Side-chain changes in a minibinder against a DUF4157 domain-containing protein

The target was a DUF4157 domain-containing protein from unclassified Chloroflexota.

Target sequence: MARPGRGYDRAVITAHRVHVVPRLRRIGRAMLIRDWLAITIGRDIWTWRALSDAELAHELEHVRQWQRYGPLFIPRYARASWRAARAGGHWYRDNAFEVAARAAAGG

Starting binder sequence: MSPEEIMAQMKRELIEAFKNIYEDYKKTGSVSNVVSKSIDTIVEGIKKYGLPAFLFALSLFSEVPAEIKKSQ

The predicted pose of the binder on its target:
């Protein structure tokens, strides 16, 4: 809650839809991301199991990132992954967009 | 094969796979088939081409018709 004067709870304004598709778990395993849960595309959150409140908060940050950058989010995400890998980190876990989403889930 | 030729091959393969999935959908109306085959296509792409396949497939989904987005 960094901006109380801007109309509270930006998550309330963030329209989204959750799709639970168990077979999506296979994508994370193919990417060697054991705990991979979900992917957000625009306002649509695709997950392989039901989301906790914290997990939903994580994906809502991705909805906000999509709203901020539109289709350019994809190349920006790729660049963030490349930067993380070059720095000796993990291309997914240390991606700045994923770090921000985990921080959003901490609340 | 040059890096550029590999990337072009990857894009053609993924586009053709998703085109075939869409053609099957037009014939069958089966949303579950679209979802299943899309997941398989993405997984196989990642195995063959790595992260670029996943990112390219994501770009195609950002243009996906509303019917496919209603897979639930």
């Amino acid at each position: 809650m960094a901006r109380p004067g801007r109309g509270y709870d930006r998550a309330v304004i963030t329209a989204h839809r959750v799709h639970v598709v168990p077979r999506l778990r296979r994508i994370g395993r193919a990417m060697l991301i054991r705990d991979w849960l979900a992917i957000t595309i625009g306002r649509d959150i695709w997950t392989w199991r039901a989301l906790s409140d914290a997990e939903l908060a994580h994906e809502l940050e991705h909805v906000r990132q999509w709203q901020r950058y539109g289709p350019l989010f994809i190349p920006r995400y790729a660049r963030a992954s490349w930067r993380a890998a070059r720095a000796g980190g993990h291309w997914y876990r240390d991606n700045a967009f994923e770090v921000a989403a985990r921080a959003a889930a901490g609340g | 094969m040059s890096p550029e030729e590999i990337m072009a091959q990857m894009k053609r393969e993924l586009i053709e796979a998703f085109k075939n999935i869409y053609e099957d959908y037009k014939k069958t109306g089966s949303v579950s088939n679209v979802v299943s085959k899309s997941i398989d296509t993405i997984v196989e792409g990642i195995k063959k081409y790595g992260l670029p396949a996943f990112l390219f497939a994501l770009s195609l989904f950002s243009e996906v018709p509303a019917e496919i987005k209603k897979s639930q």

All structures and effects on binding described here came from computation, not experiment.

The first step made the change Asp40Trp in the binder's second helix, where the aspartate had formed a salt bridge with target Arg26. The variant was expected to be a weaker binder than the starting design, which remained the current lead. It could not be placed reliably on the target, but losing the charge pair was a plausible cause.

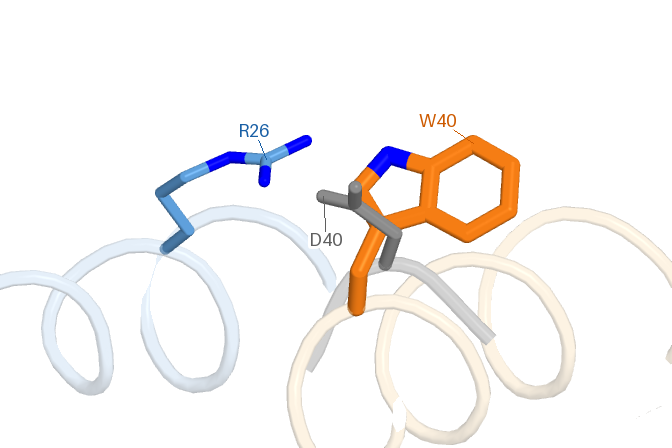
Asp40Trp near target Arg26, overlaid on the earlier pose, with the old side chain gray, the new one orange and target residues blue. Each close-up shows one of several predicted models, with close polar atoms joined by dashes; only those that persist from model to model count as bonds in the text.

Ile46Met altered a residue of the same helix that lay against target Ala30 and Met31. This was expected to reduce affinity greatly, and no dependable binding mode emerged. Both side chains are hydrophobic, so the site may have needed the compact, branched shape of isoleucine, which flexible methionine lacks.

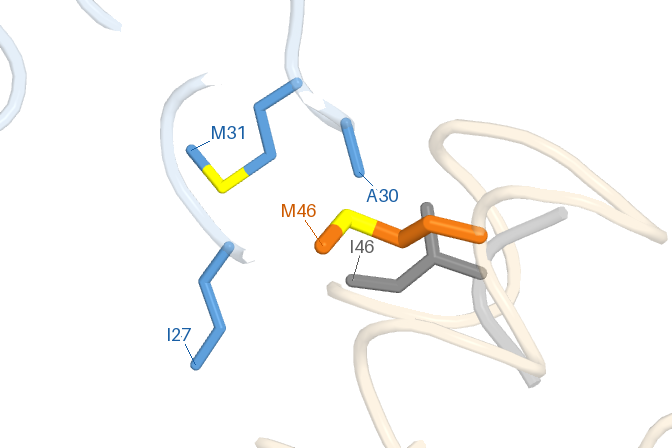
Ile46Met with target Ile27, Ala30 and Met31.

In Ile39Gln/Lys69Arg, the binder's isoleucine had touched target Arg23 and Leu24, while the lysine, in the third helix, had no consistent partner. A much weaker binder was expected, with an uncertain position on the target. A polar amide in place of a packing residue was the likelier cause, although the changes were not tested separately.

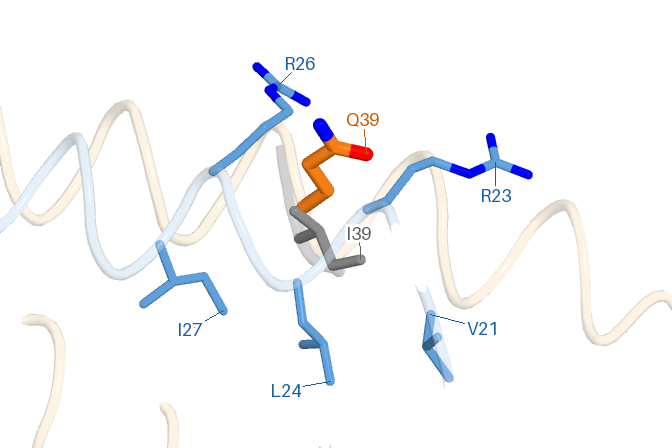
Ile39Gln overlaid on the earlier pose, near target Arg23, Leu24 and Ile27.

Val43Ser/Leu51Phe changed a second-helix valine resting on target Arg26 and Ile27 and a third-helix leucine resting on target Trp91. The pair was expected to reduce affinity and gave no reliable complex. Serine may have offered too little nonpolar surface, or the phenylalanine ring may have fitted poorly.

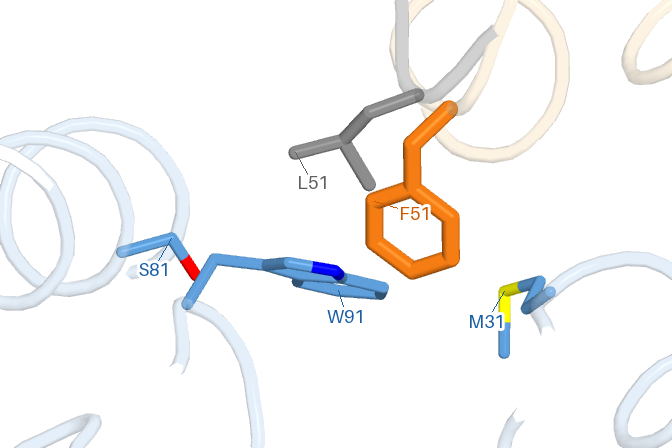
Leu51Phe overlaid on the earlier pose, with target Met31, Ser81 and Trp91.

The next step was Ile46Thr/Leu58Ala. Binder Ile46 had contacted target Ala30 and Met31, and Leu58, in the third helix, had met the target's strand residues Ile39 and Ile41. The variant was expected to be a far weaker binder. Its placement was unresolved, but both changes removed hydrophobic surface, and either could have loosened the fit.

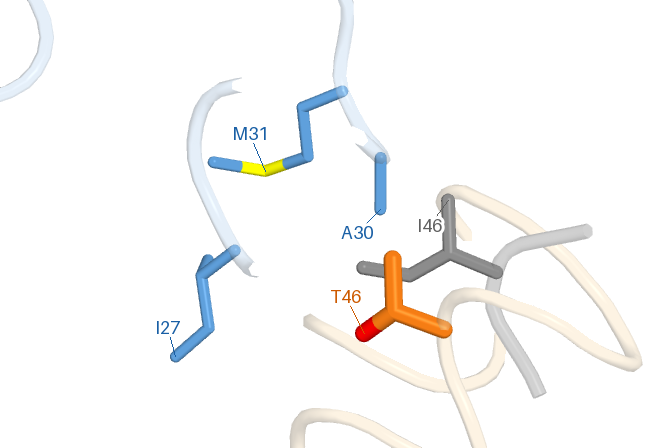
Ile46Thr with target Ile27, Ala30 and Met31.

Ile39Lys/Leu55Gly replaced the binder's isoleucine beside target Arg23 and Leu24, along with a third-helix leucine that touched target Ala78. Expected affinity fell sharply, and the modelled complex was unreliable. Lysine would bring positive charge toward the target's arginines, while glycine removes a side chain and tends to destabilize helices, so both were suspects.

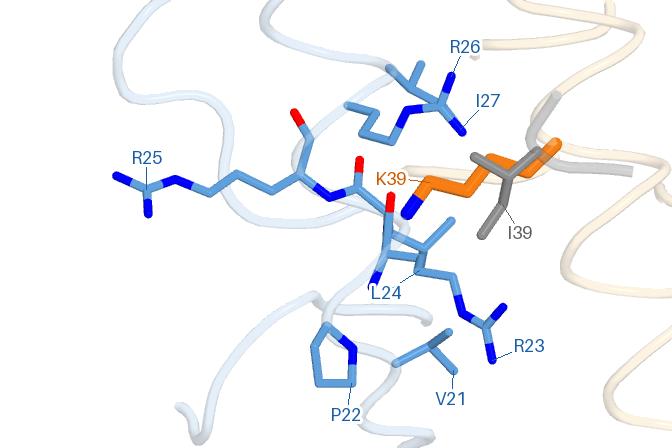
Ile39Lys overlaid on the earlier pose, near target Arg23, Leu24, Arg26 and Ile27.

Ile39Val/Leu55Val changed the same two binder residues, the partners of target Arg23, Leu24 and Ala78. A weaker binder was expected, again without a well-defined placement. Valine kept both positions hydrophobic, which may explain why the penalty was milder than in the preceding step, but perhaps it was too short at one or both.

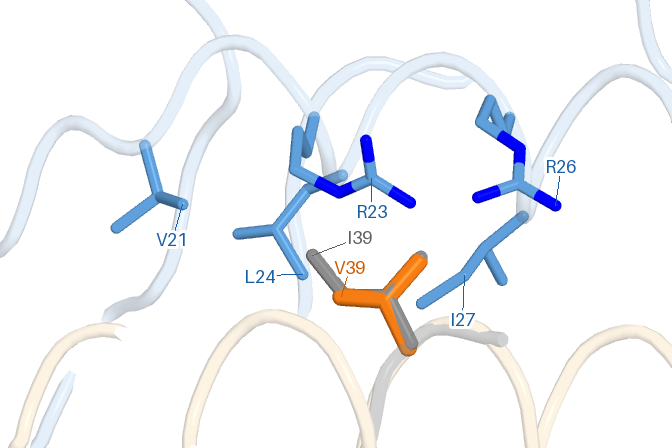
Ile39Val among target Val21, Arg23, Leu24, Arg26 and Ile27.

Ser36Asp replaced a serine in the binder's second helix that had hydrogen-bonded to target Arg23. The change was expected to enhance affinity greatly, and the variant became the current lead. Asp36 formed a salt bridge with the same arginine. The added charge attraction probably accounted for the gain, which came even though binder Leu58 lost contact with target Ile41.

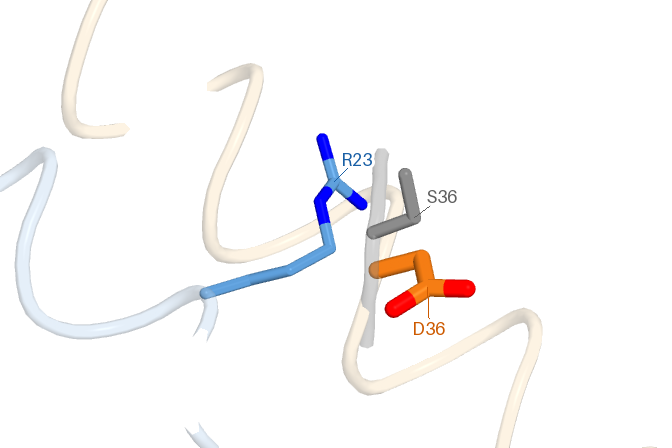
Ser36Asp beside target Arg23.

Leu58Asn was then made in this lead, where the leucine still touched target Ile39. The result was expected to be a much weaker binder, and its contacts could not be assigned. Asparagine is close to leucine in size, but burying its amide against a hydrophobic strand would probably cost hydrogen bonds to water without replacing them.

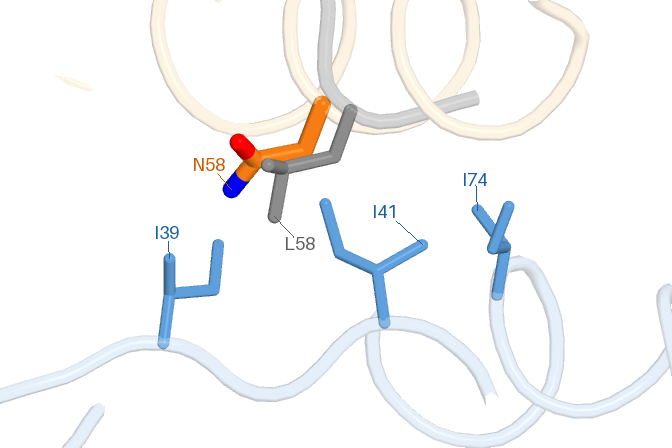
Leu58Asn with target Ile39, Ile41 and Ile74.

Asp36Phe put an aromatic ring where the binder had paired with target Arg23. This was expected to reduce affinity severely, and no clear binding mode remained. Phenylalanine can supply neither serine's hydrogen bond nor aspartate's salt bridge, which suggested that the position needed a polar partner for the arginine.

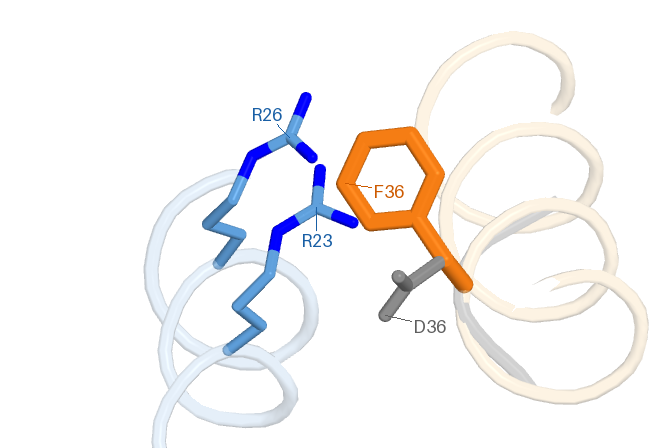
Asp36Phe overlaid on the earlier pose, with target Arg23 and Arg26.

Leu58Ile/Ser59Thr changed neighbors in the third helix: the leucine lay on target Ile39, and the serine only grazed target Ile74. The variant was expected to be a stronger binder, and both changes were carried forward. Ile58 reached target Ile39 and Ile41, while Thr59 settled against Ile74. The two beta-branched side chains seemed to fill this hydrophobic area better, though neither could be credited alone.

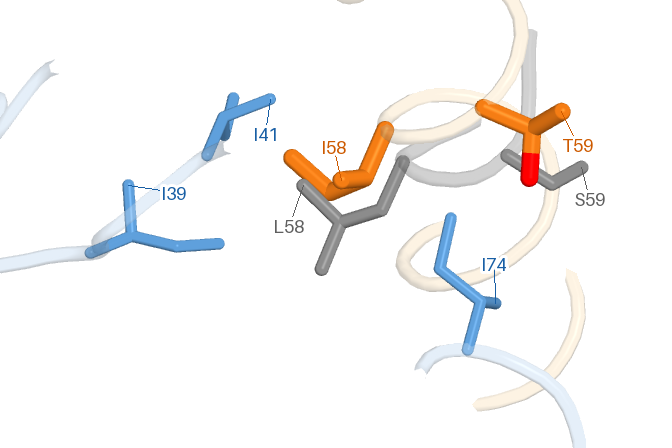
Leu58Ile/Ser59Thr with target Ile39, Ile41 and Ile74.

Farther along the third helix, Pro65Leu replaced a residue with no lasting target contact. It was expected to enhance affinity and joined the current lead. Leu65 rested against target Trp46; elsewhere, binder Asp40 gained a salt bridge to target Arg23, and binder Leu55 reached target Tyr77. The new hydrophobic contact probably helped, and removing proline may also have steadied the helix.

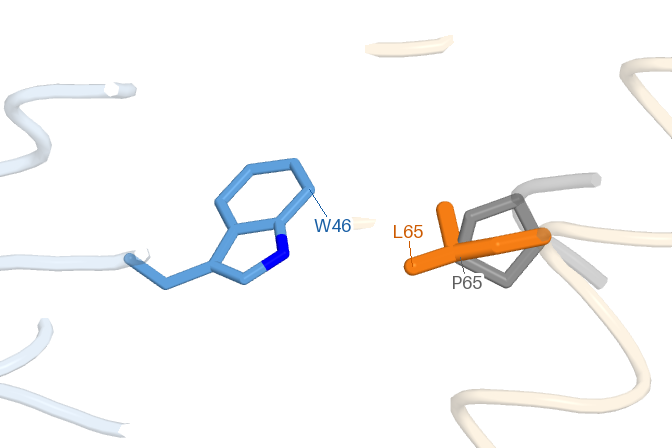
Pro65Leu beside target Trp46.

Asp36Ser/Val43Arg returned the partner of target Arg23 to serine and replaced the valine next to target Arg26 and Ile27. A far weaker binder was expected, and no trustworthy complex was obtained. The earlier comparison of serine and aspartate suggested that losing the salt bridge mattered. The new arginine might also have repelled target Arg26, but its share was unknown.

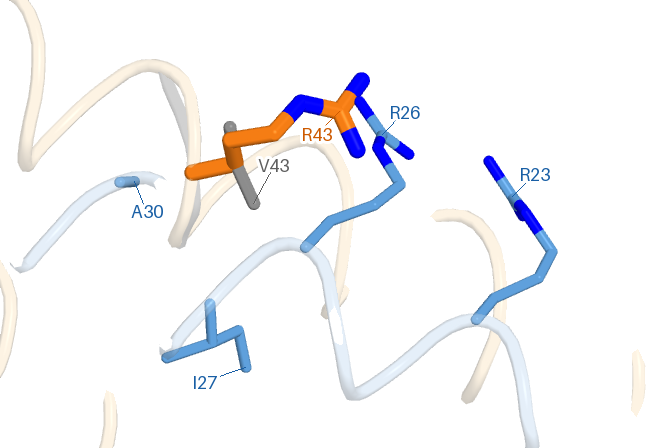
Val43Arg overlaid on the earlier pose, with target Arg23, Arg26, Ile27 and Ala30.

Asp40Lys reversed the charge of a binder residue that now bridged target Arg23 and Arg26. The change was expected to reduce affinity. Lysine made neither salt bridge and merely brushed Arg26. Together with the tryptophan variant, this pointed to negative charge as the useful property at position 40.

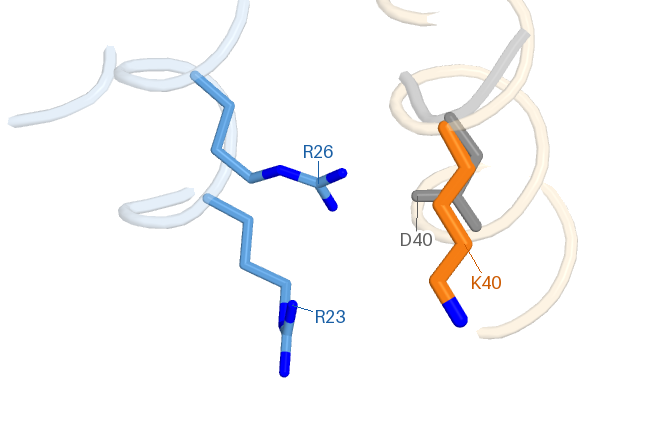
Asp40Lys with target Arg23 and Arg26.

Phe54Arg replaced a third-helix ring lodged among target Ile27, Met31 and Ile39. This variant was expected to be a much weaker binder. Arginine retained only the Met31 contact, and binder Phe61 separated from target Ile41. A charged group was probably ill suited to this nonpolar junction between the target's helix and strand.

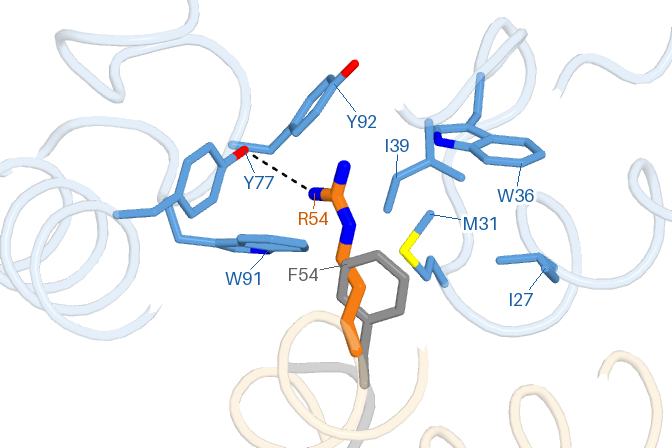
Phe54Arg amid target residues including Ile27, Met31, Ile39 and Trp91.

Leu55Phe enlarged the binder side chain that touched target Tyr77 and Ala78. A stronger binder was expected, and it became the current lead. Phenylalanine kept both contacts and added target Trp91, while binder Leu51 gained a contact with target Met31. The ring apparently covered more of this aromatic patch, consistent with the poorer predictions for the double variants carrying glycine or valine here.

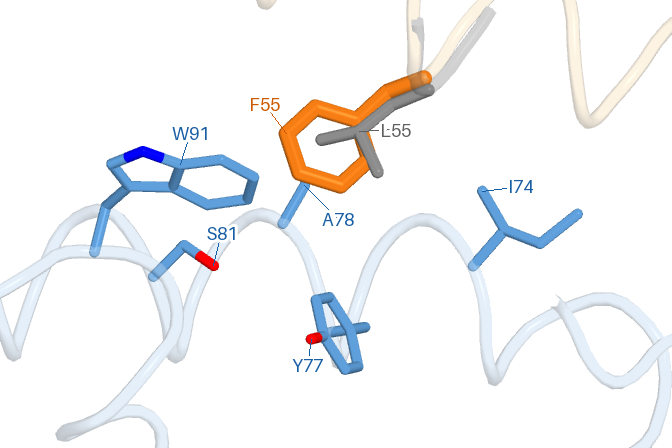
Leu55Phe with target Ile74, Tyr77, Ala78, Ser81 and Trp91.

Ile46Ala shortened the binder residue lying against target Ala30 and Met31. It was expected to reduce affinity substantially. Alanine scarcely reached Met31, and a new contact between binder Val43 and target Ala30 did not compensate. Taken with the methionine and threonine variants, this suggested that both the size and the shape of isoleucine mattered.

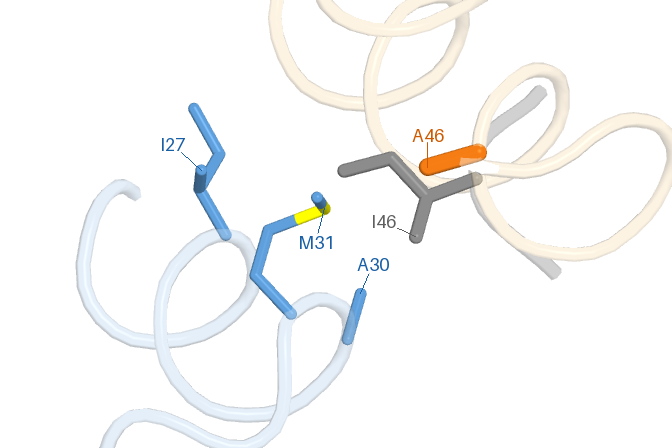
Ile46Ala with target Ile27, Ala30 and Met31.

Glu44Asp/Leu51Phe changed a second-helix glutamate with no regular target partner and the leucine touching target Met31 and Trp91. The variant was expected to be a weaker binder. Asp44 likewise found no partner, and Phe51 kept Trp91 but lost Met31. A poorer fit of the ring was plausible, although Leu51Phe was never tested alone and aspartate also favors helices less than glutamate does.

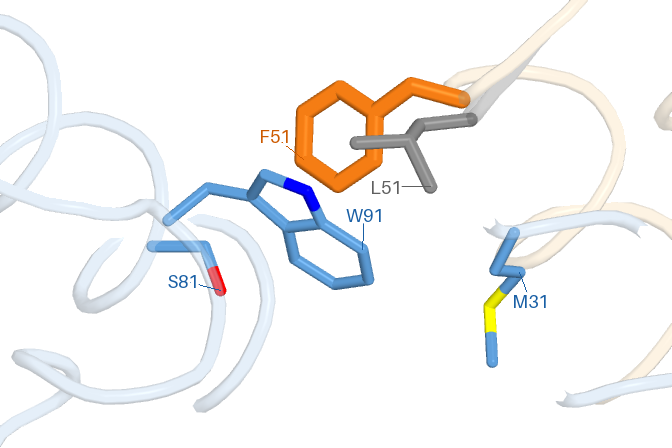
Leu51Phe with target Met31, Ser81 and Trp91.

The best design overall carried Ser36Asp/Leu55Phe/Leu58Ile/Ser59Thr/Pro65Leu. It was expected to be a much stronger binder than the starting design, and its interface was predicted with confidence.

Final binder sequence: MSPEEIMAQMKRELIEAFKNIYEDYKKTGSVSNVVDKSIDTIVEGIKKYGLPAFFFAITLFSEVLAEIKKSQ

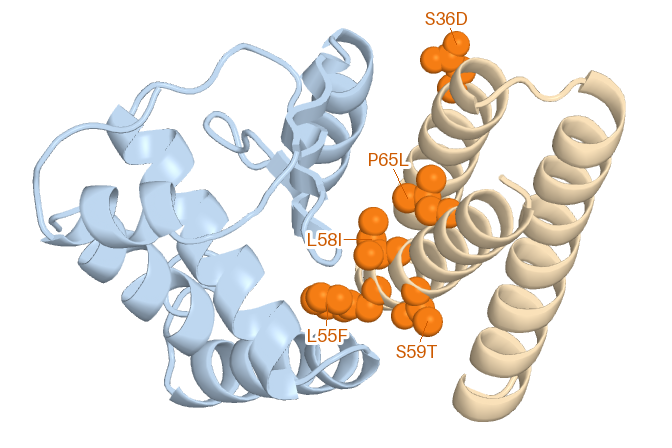
The whole final complex, with the target pale blue, the binder pale orange and side chains that differ from the start as orange spheres.

For this target, the predictions favored acidic residues beside a closely fitted hydrophobic surface. On the binder's second helix, Asp36 and Asp40 paired with target Arg23 and Arg26, while Ile39, Ile42, Val43 and Ile46 covered the target helix around Leu24, Ile27, Ala30 and Met31.

On the third helix, the predictions favored large nonpolar side chains: Leu51 against target Met31 and Trp91, Phe54 between target Ile27, Met31 and Ile39, and Phe55 against target Tyr77, Ala78 and Trp91. Binder Ile58 and Phe61 met target Ile39 and Ile41, respectively, although the Thr59 contact did not persist in the final model. Binder Leu65 and Val35 shared target Trp46, and binder Lys69 formed a salt bridge with target Asp44 while lying near the like charge of target Arg17.

The predictions argued most clearly against giving up negative charge at binder positions 36 and 40, shrinking or reshaping Ile46, and placing a charged or polar group at position 54 or 58. Less certainly, because the evidence came from paired changes, they also disfavored smaller, polar or positive residues at 39 and 43, small residues at 55, and phenylalanine at 51.